Student: The target is a phage minor structural protein from Bifidobacterium, possibly just one domain of it, and the binder is a nanobody.

Target sequence: MNPIAQSLIVWAITGLLGAAGGYATAWLRLRKRHDGAMDVGVRVLLLCELERQQRELVAAGATADNESKARAQTIYDAYHQLGGNGHGTQVNNDIQSMPITRRKPQT

Starting nanobody: QVQLVESGGGLVQAGGSLRLSCAASGSDFSNAAMGWYRQAPGKQRELVAAIFSTGITYYADSVKGRFTLSRDNAKNTVYLQMNSLKPEDTAVYYCNVLSSDGYWGQGTQVTVSS

Structure prediction before any mutation:
Amino acid sequence: MNPIAQSLIVWAITGLLGAAGGYATAWLRLRKRHDGAMDVGVRVLLLCELERQQRELVAAGATADNESKARAQTIYDAYHQLGGNGHGTQVNNDIQSMPITRRKPQT
Amino acid sequence: QVQLVESGGGLVQAGGSLRLSCAASGSDFSNAAMGWYRQAPGKQRELVAAIFSTGITYYADSVKGRFTLSRDNAKNTVYLQMNSLKPEDTAVYYCNVLSSDGYWGQGTQVTVSS
């Protein structure tokens, strides 16, 4: 086999392996960015929903029934699992500290 | 456990003002939701105002626009500024953590004469 032909074959194989390696690396980086952006997006939406629930409960008399507290806790747990902290923890703690709904007078 | 001491009550004529203070000792309560309650003779204790750890405030309809709640975290103190006082505001005023399980201090008497 011609030595020049052997060198060309080696260079072709090396180039293909390099291209495959580069493609795989780029694909993994794109997938990682997509998953991170999704996590950030969901975390922000969960925080916004916690804030909305707090405002609604405060406006309604600063009381919360057990179902509202459980719902907020479920939202907070997901927020926290996605790396949420700080402000969202304050919002959930404020909701959990609210008195249970007062009984309205009849008539 | 946090100890809460109410002060600033007294006798005032209708239309007057008072500033109540709630001083905490033993721990930092800057992240706690705090409330002012009042109890008139023969009535149940009611929540008058609350300040949440996020800074959101709540006021009962009977006091909106007249009472202002604030927090000074450096002094571990919550203040209730009561303006345009009415005889119906006469009560013992209590400070506590929201959803307290039942320990209440002596409170501070506020009496508004007509």

Where does the nanobody sit?

Tutor: On a site made of helices and neighboring loops. Its CDR2 covers target residues including Q54, V58, A62, Q90 and D94, while CDR3 lies along the target's S97 to P99. Numbering is sequential along each chain, with no antibody scheme. All structures and outcomes here come from a computer model, and none is measured.

Student: What does S53Y/Y58E do to the starting nanobody?

Tutor: It brings a large predicted loss. Binder S53 originally hydrogen-bonds to target D94 through both side chain and backbone, and binder Y58 rests against target G61 and A62. The variant cannot be placed reliably, so its contacts are unknown. Added bulk at 53 or a charge replacing the ring at 58 could be responsible.

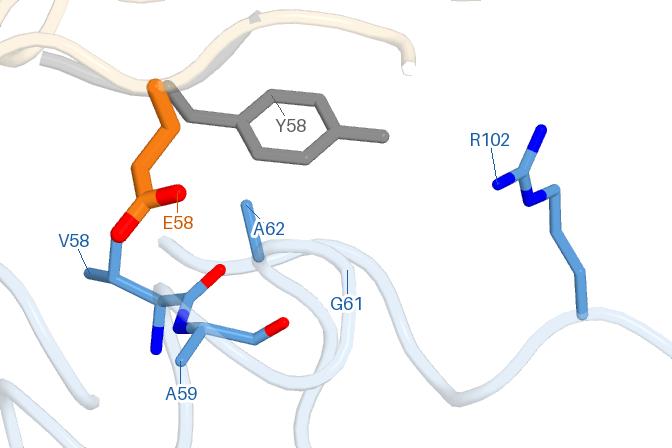
Binder Y58E laid onto the earlier pose, with the old side chain gray, the new one orange, and target residues including G61 and A62 blue. These views use one predicted model apiece and draw its polar contacts as dashes; the text counts only contacts that most of the models share.

Student: And S53Y/L98G?

Tutor: The calculation strongly disfavors it, and no dependable pose emerges. Besides altering the serine that bonds to target D94, it removes the leucine side chain lying against target P99. Glycine offers little packing surface and may loosen CDR3, but the two effects cannot be separated.

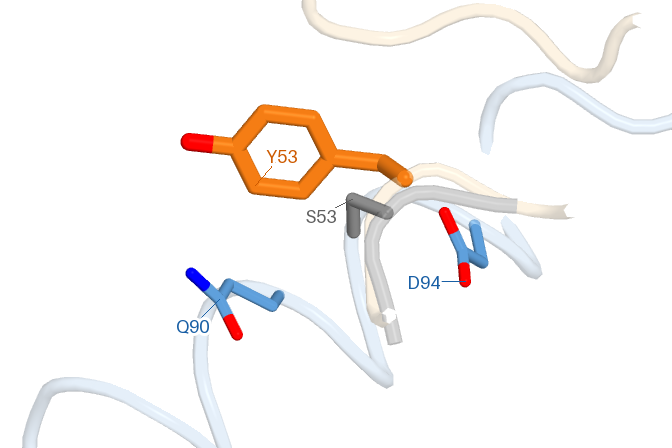
Binder S53Y with target Q90 and D94.

Student: How about I56T/L98N?

Tutor: That underperforms badly in silico. Binder I56 originally touches target Q54 and V58, and binder L98 meets target P99. Both replacements are more polar, which plausibly suits valine and proline poorly, although the new structure is too uncertain to confirm this.

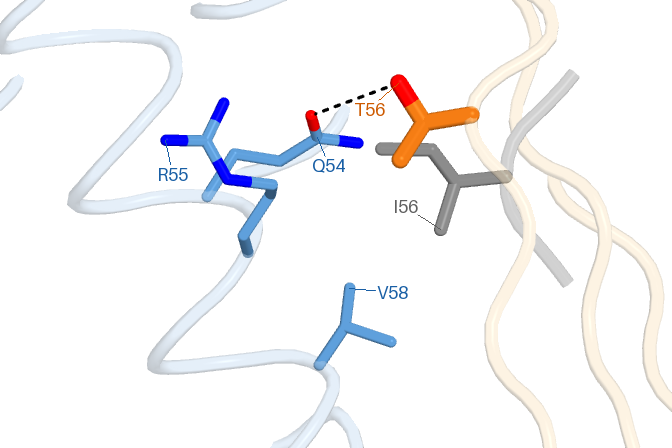
Binder I56T with target Q54, R55 and V58.

Student: What happens with F52K/Y58L/L98I?

Tutor: It is far less likely to bind, by the model, which finds no convincing placement. Binder F52 normally nestles among target V58, A62, D94 and M98. Lysine might seem a partner for that aspartate, but it puts a charge among otherwise nonpolar neighbors. The other substitutions reshape side chains facing target G61, A62 and P99, so they may contribute too.

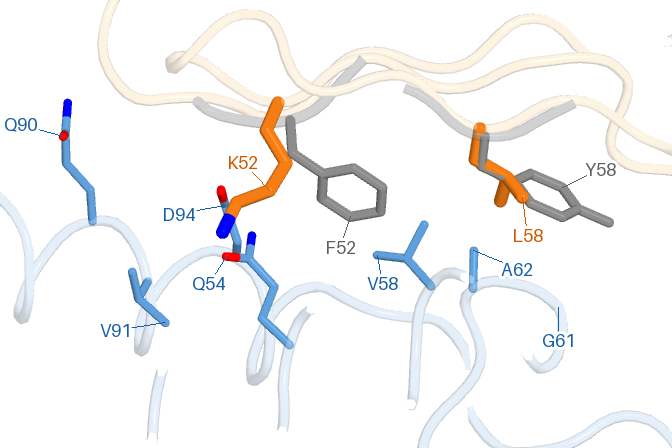
Binder F52K and Y58L laid onto the earlier pose, near target V58, G61, A62 and D94.

Student: What about T54L/L98Y?

Tutor: This is a predicted gain, and it becomes the working design. Binder T54 hydrogen-bonds to target Q54 and D94, whereas leucine gives up those bonds and keeps contact with target H87 and Q90. Binder Y98 still meets target P99 but also reaches target A62, touching it and hydrogen-bonding to its backbone.

The pose shifts as well. Binder N31 gains a hydrogen bond to target Q90, binder Y58 meets target R102, and binder S99 loses its bonds to the backbone of target S97. The new contacts seem to outweigh the lost ones, though neither substitution can take sole credit.

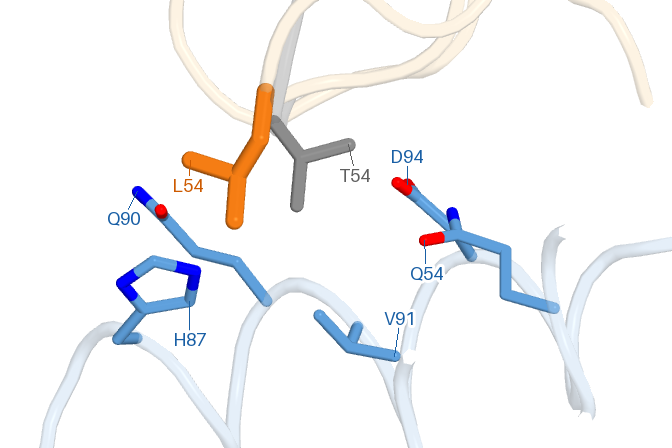
Binder T54L with target Q54, H87, Q90 and D94.

Student: From that design, what does S53Y/S99Y do?

Tutor: It is predicted to weaken binding. Binder Y53 keeps the backbone bond to target D94 and trades the side-chain bond for one to target H87, while touching target Q90 and V91. Binder S99 only grazes the target, and Y99 finds no steady partner. Elsewhere, binder N31 and Y98 lose their bonds to target Q90 and A62, so local additions may come at the expense of the wider fit.

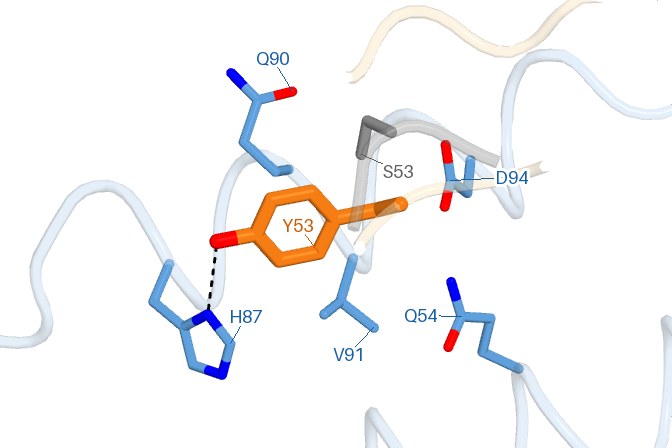
Binder S53Y with target H87, Q90, V91 and D94.

Student: And N31K/Y98F?

Tutor: The calculation disfavors it. Binder K31 merely brushes target Q90, where asparagine makes a hydrogen bond. Binder F98 touches target S97 and P99 but lacks the hydroxyl to bond with the backbone of target A62, and binder Y58 loses target R102. This suggests that one or both hydrogen bonds matter.

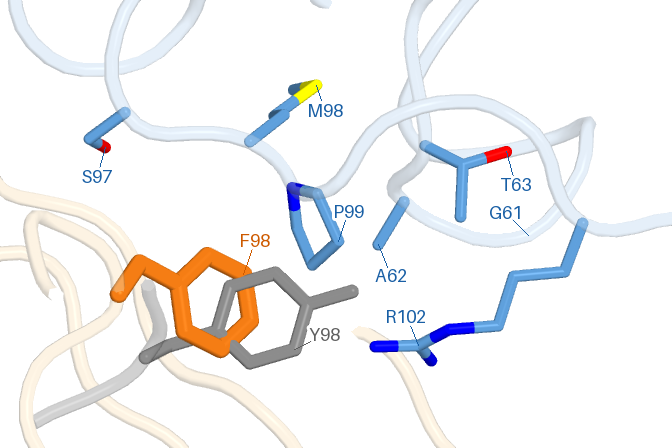
Binder Y98F with target A62, S97, P99 and R102.

Student: How does L54S/Y98V fare?

Tutor: It shows a large predicted loss, with no trustworthy pose. Both side chains shrink, so serine probably covers less of target H87 and Q90, and valine cannot reproduce tyrosine's span from target P99 to A62.

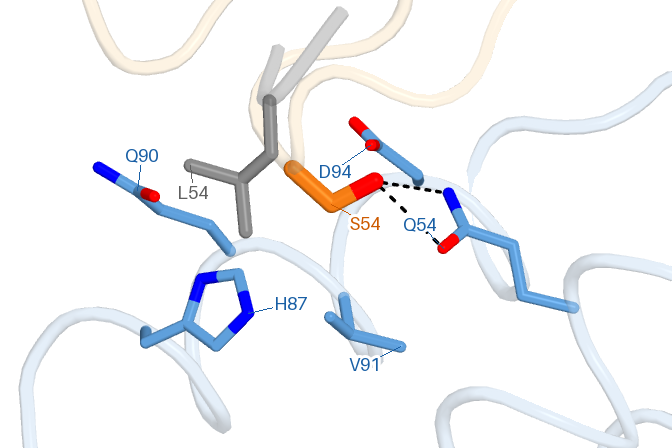
Binder L54S with target H87, Q90 and D94.

Student: What about F52I/S100D?

Tutor: It underperforms by a wide margin in silico and cannot be positioned with confidence. Isoleucine is hydrophobic, but its branched shape may not replace a flat ring between target V58 and M98. Binder S100 has no lasting target contact, yet a new charge there could also matter.

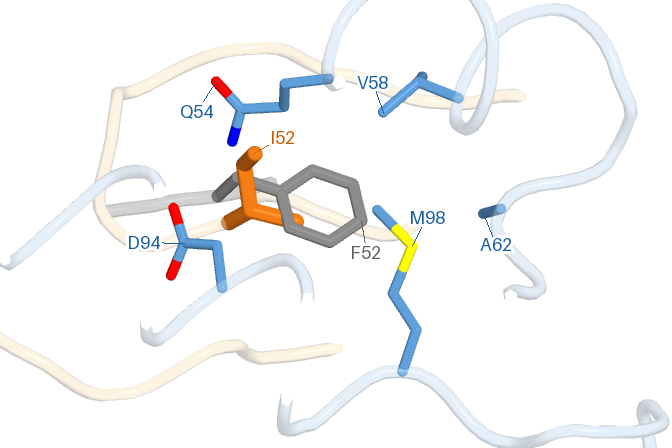
Binder F52I laid onto the earlier pose, near target V58, A62, D94 and M98.

Student: What does I56L/S100G do?

Tutor: It outperforms the working design in silico, and both substitutions carry forward. Binder L56 touches target Q54, R55 and V58 just as isoleucine does, and binder position 100 has no steady partner before or after. The contacts therefore do not explain the gain. A snugger leucine fit or a more accommodating CDR3 backbone is possible.

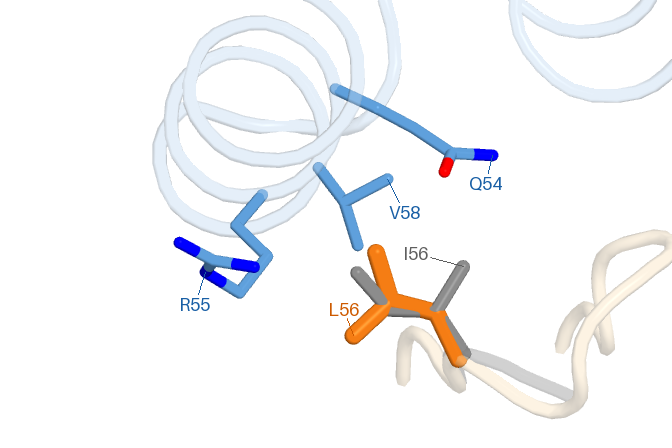
Binder I56L with target Q54, R55 and V58.

Student: And S53D/S99V?

Tutor: That is predicted to weaken binding greatly, and the pose is unresolved. Aspartate puts a negative charge where binder S53 bonds to the negatively charged target D94, so repulsion is a reasonable inference. Binder S99 only skims target S97, though valine there could still disturb the loop.

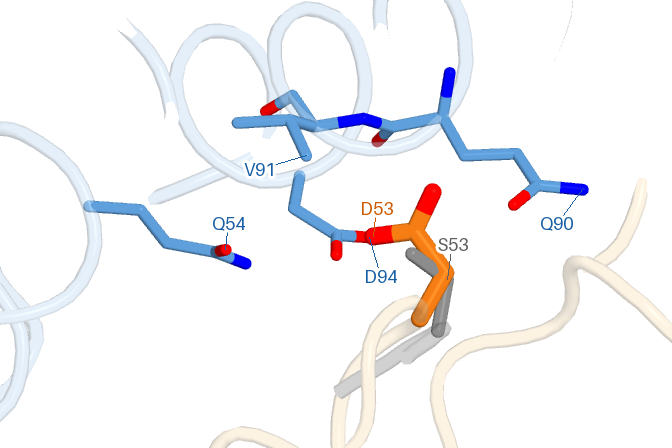
Binder S53D laid onto the earlier pose, near target Q90, V91 and D94.

Student: What happens with D28G/A32L/M34I?

Tutor: The calculation favors it, making it the new working design. None of these CDR1 positions contacts the target steadily, before or after. However, nearby binder S30 gains a backbone hydrogen bond to target Q90. The substitutions may act indirectly by reshaping the loop, and their individual shares are unknown.

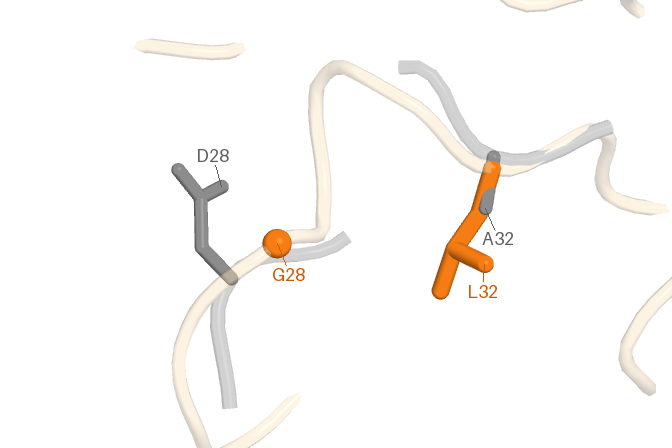
Binder D28G and A32L, with the old binder laid onto the new pose and no target residue close enough to draw.

Student: How about S53E/L54A?

Tutor: It is much less likely to bind, by the model. Binder E53 gains a hydrogen bond to target N93, but it loses serine's side-chain bond to target D94 and brings a like charge close to it. Binder A54 gains a backbone bond to that aspartate but no longer reaches target H87. Binder S30 also loses its bond to target Q90, and binder F52 parts from target M98. Repulsion and lost packing probably outweigh the additions.

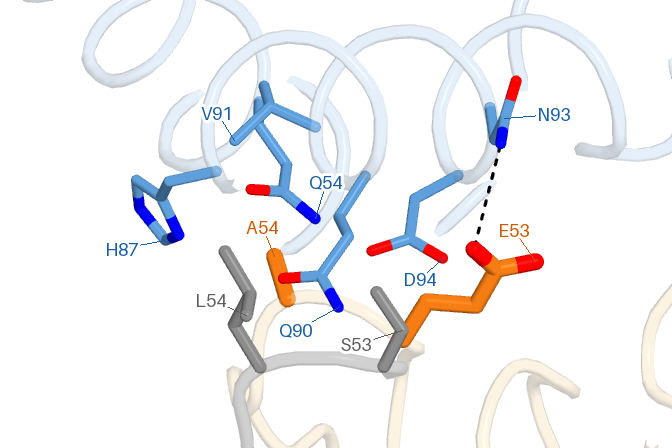
Binder S53E and L54A with target H87, Q90, N93 and D94.

Student: What does N31S/Y58M do?

Tutor: The result is a large predicted loss. Binder M58 touches target V58, G61 and A62, as tyrosine does, but the shorter binder S31 loses asparagine's hydrogen bond to target Q90. A bond that binder Y98 makes to target R102 in the working design also disappears. Those losses may explain it, and methionine may fit the same neighbors less well than a ring.

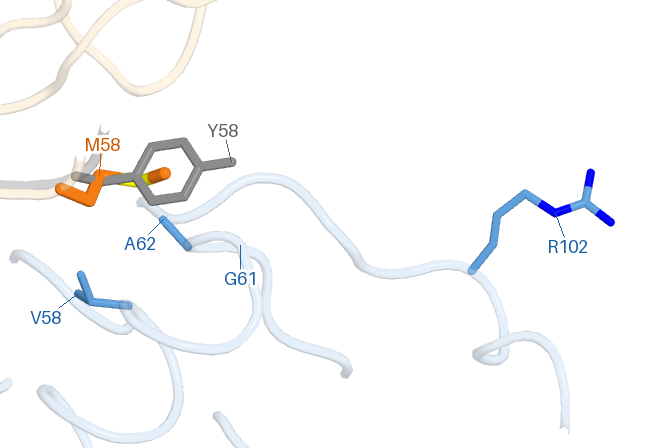
Binder Y58M with target V58, G61, A62 and R102.

Student: How does F52N/S53A/L54K fare?

Tutor: It underperforms severely in silico, and the model cannot settle on a placement. Asparagine removes the ring lying against target V58, D94 and M98, alanine lacks the hydroxyl that bonds to target D94, and lysine brings a charge where leucine rests on target H87 and Q90. Any of these could undermine the fit of CDR2.

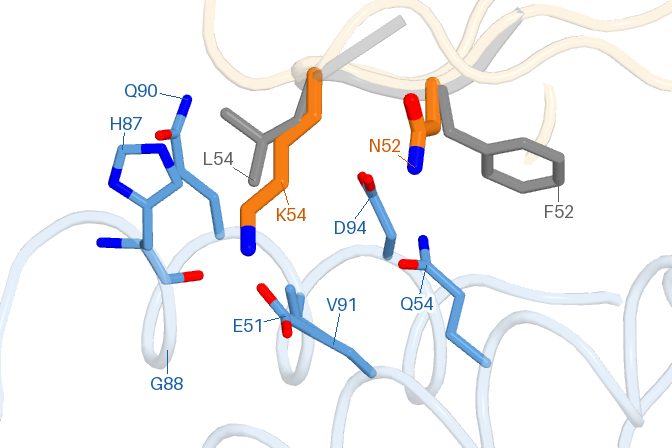
Binder F52N and L54K laid onto the earlier pose, near target Q54, H87, Q90 and D94.

Student: And S30L/L54V?

Tutor: It is strongly disfavored by the calculation. Binder L30 retains the backbone bond to target Q90. Binder V54 still touches target H87 and Q90 and even adds a backbone bond to target D94, while binder L56 loses contact with target V58. These modest changes do not readily explain so large a drop.

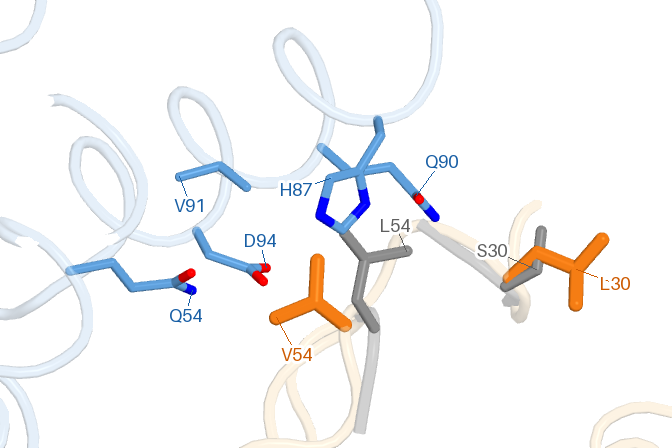
Binder S30L and L54V with target H87, Q90, V91 and D94.

Student: Which design comes out best overall?

Tutor: The one carrying D28G/A32L/M34I/T54L/I56L/L98Y/S100G. It far outperforms the start in silico, with a moderately confident predicted interface.

Its sequence is: QVQLVESGGGLVQAGGSLRLSCAASGSGFSNLAIGWYRQAPGKQRELVAAIFSLGLTYYADSVKGRFTLSRDNAKNTVYLQMNSLKPEDTAVYYCNVYSGDGYWGQGTQVTVSS

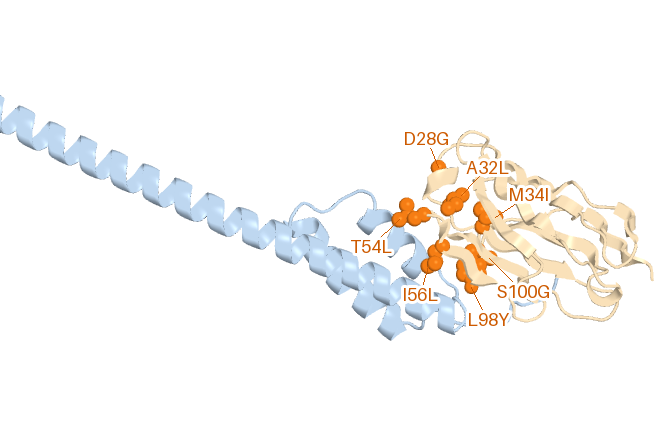
The whole final complex, with the target pale blue, the binder pale orange, and side chains that differ from the start as orange spheres.

Student: So what does this target want from a binder?

Tutor: In CDR2, the predictions favor an aromatic F52 against target V58 and M98, and a small, neutral hydrogen-bond donor, S53, beside target D94. They favor leucine at binder 54 over target H87 and Q90, leucine at binder 56 along target Q54, R55 and V58, and tyrosine at binder 58 over target G61 and A62.

In the other loops, they favor binder N31 and the S30 backbone bonding to target Q90, and binder Y98, whose ring meets target M98 and P99 while it bonds to target R102 and the backbone of target A62. Positions without direct contacts, such as binder 28, 32 and 34, can help as a group.

The predictions disfavor variants that put acid or bulk at binder 53, remove the rings at 52 or 58, replace N31 or Y98, or swap L54 for something smaller or charged. Because every variant combines substitutions, each single-position preference remains an inference.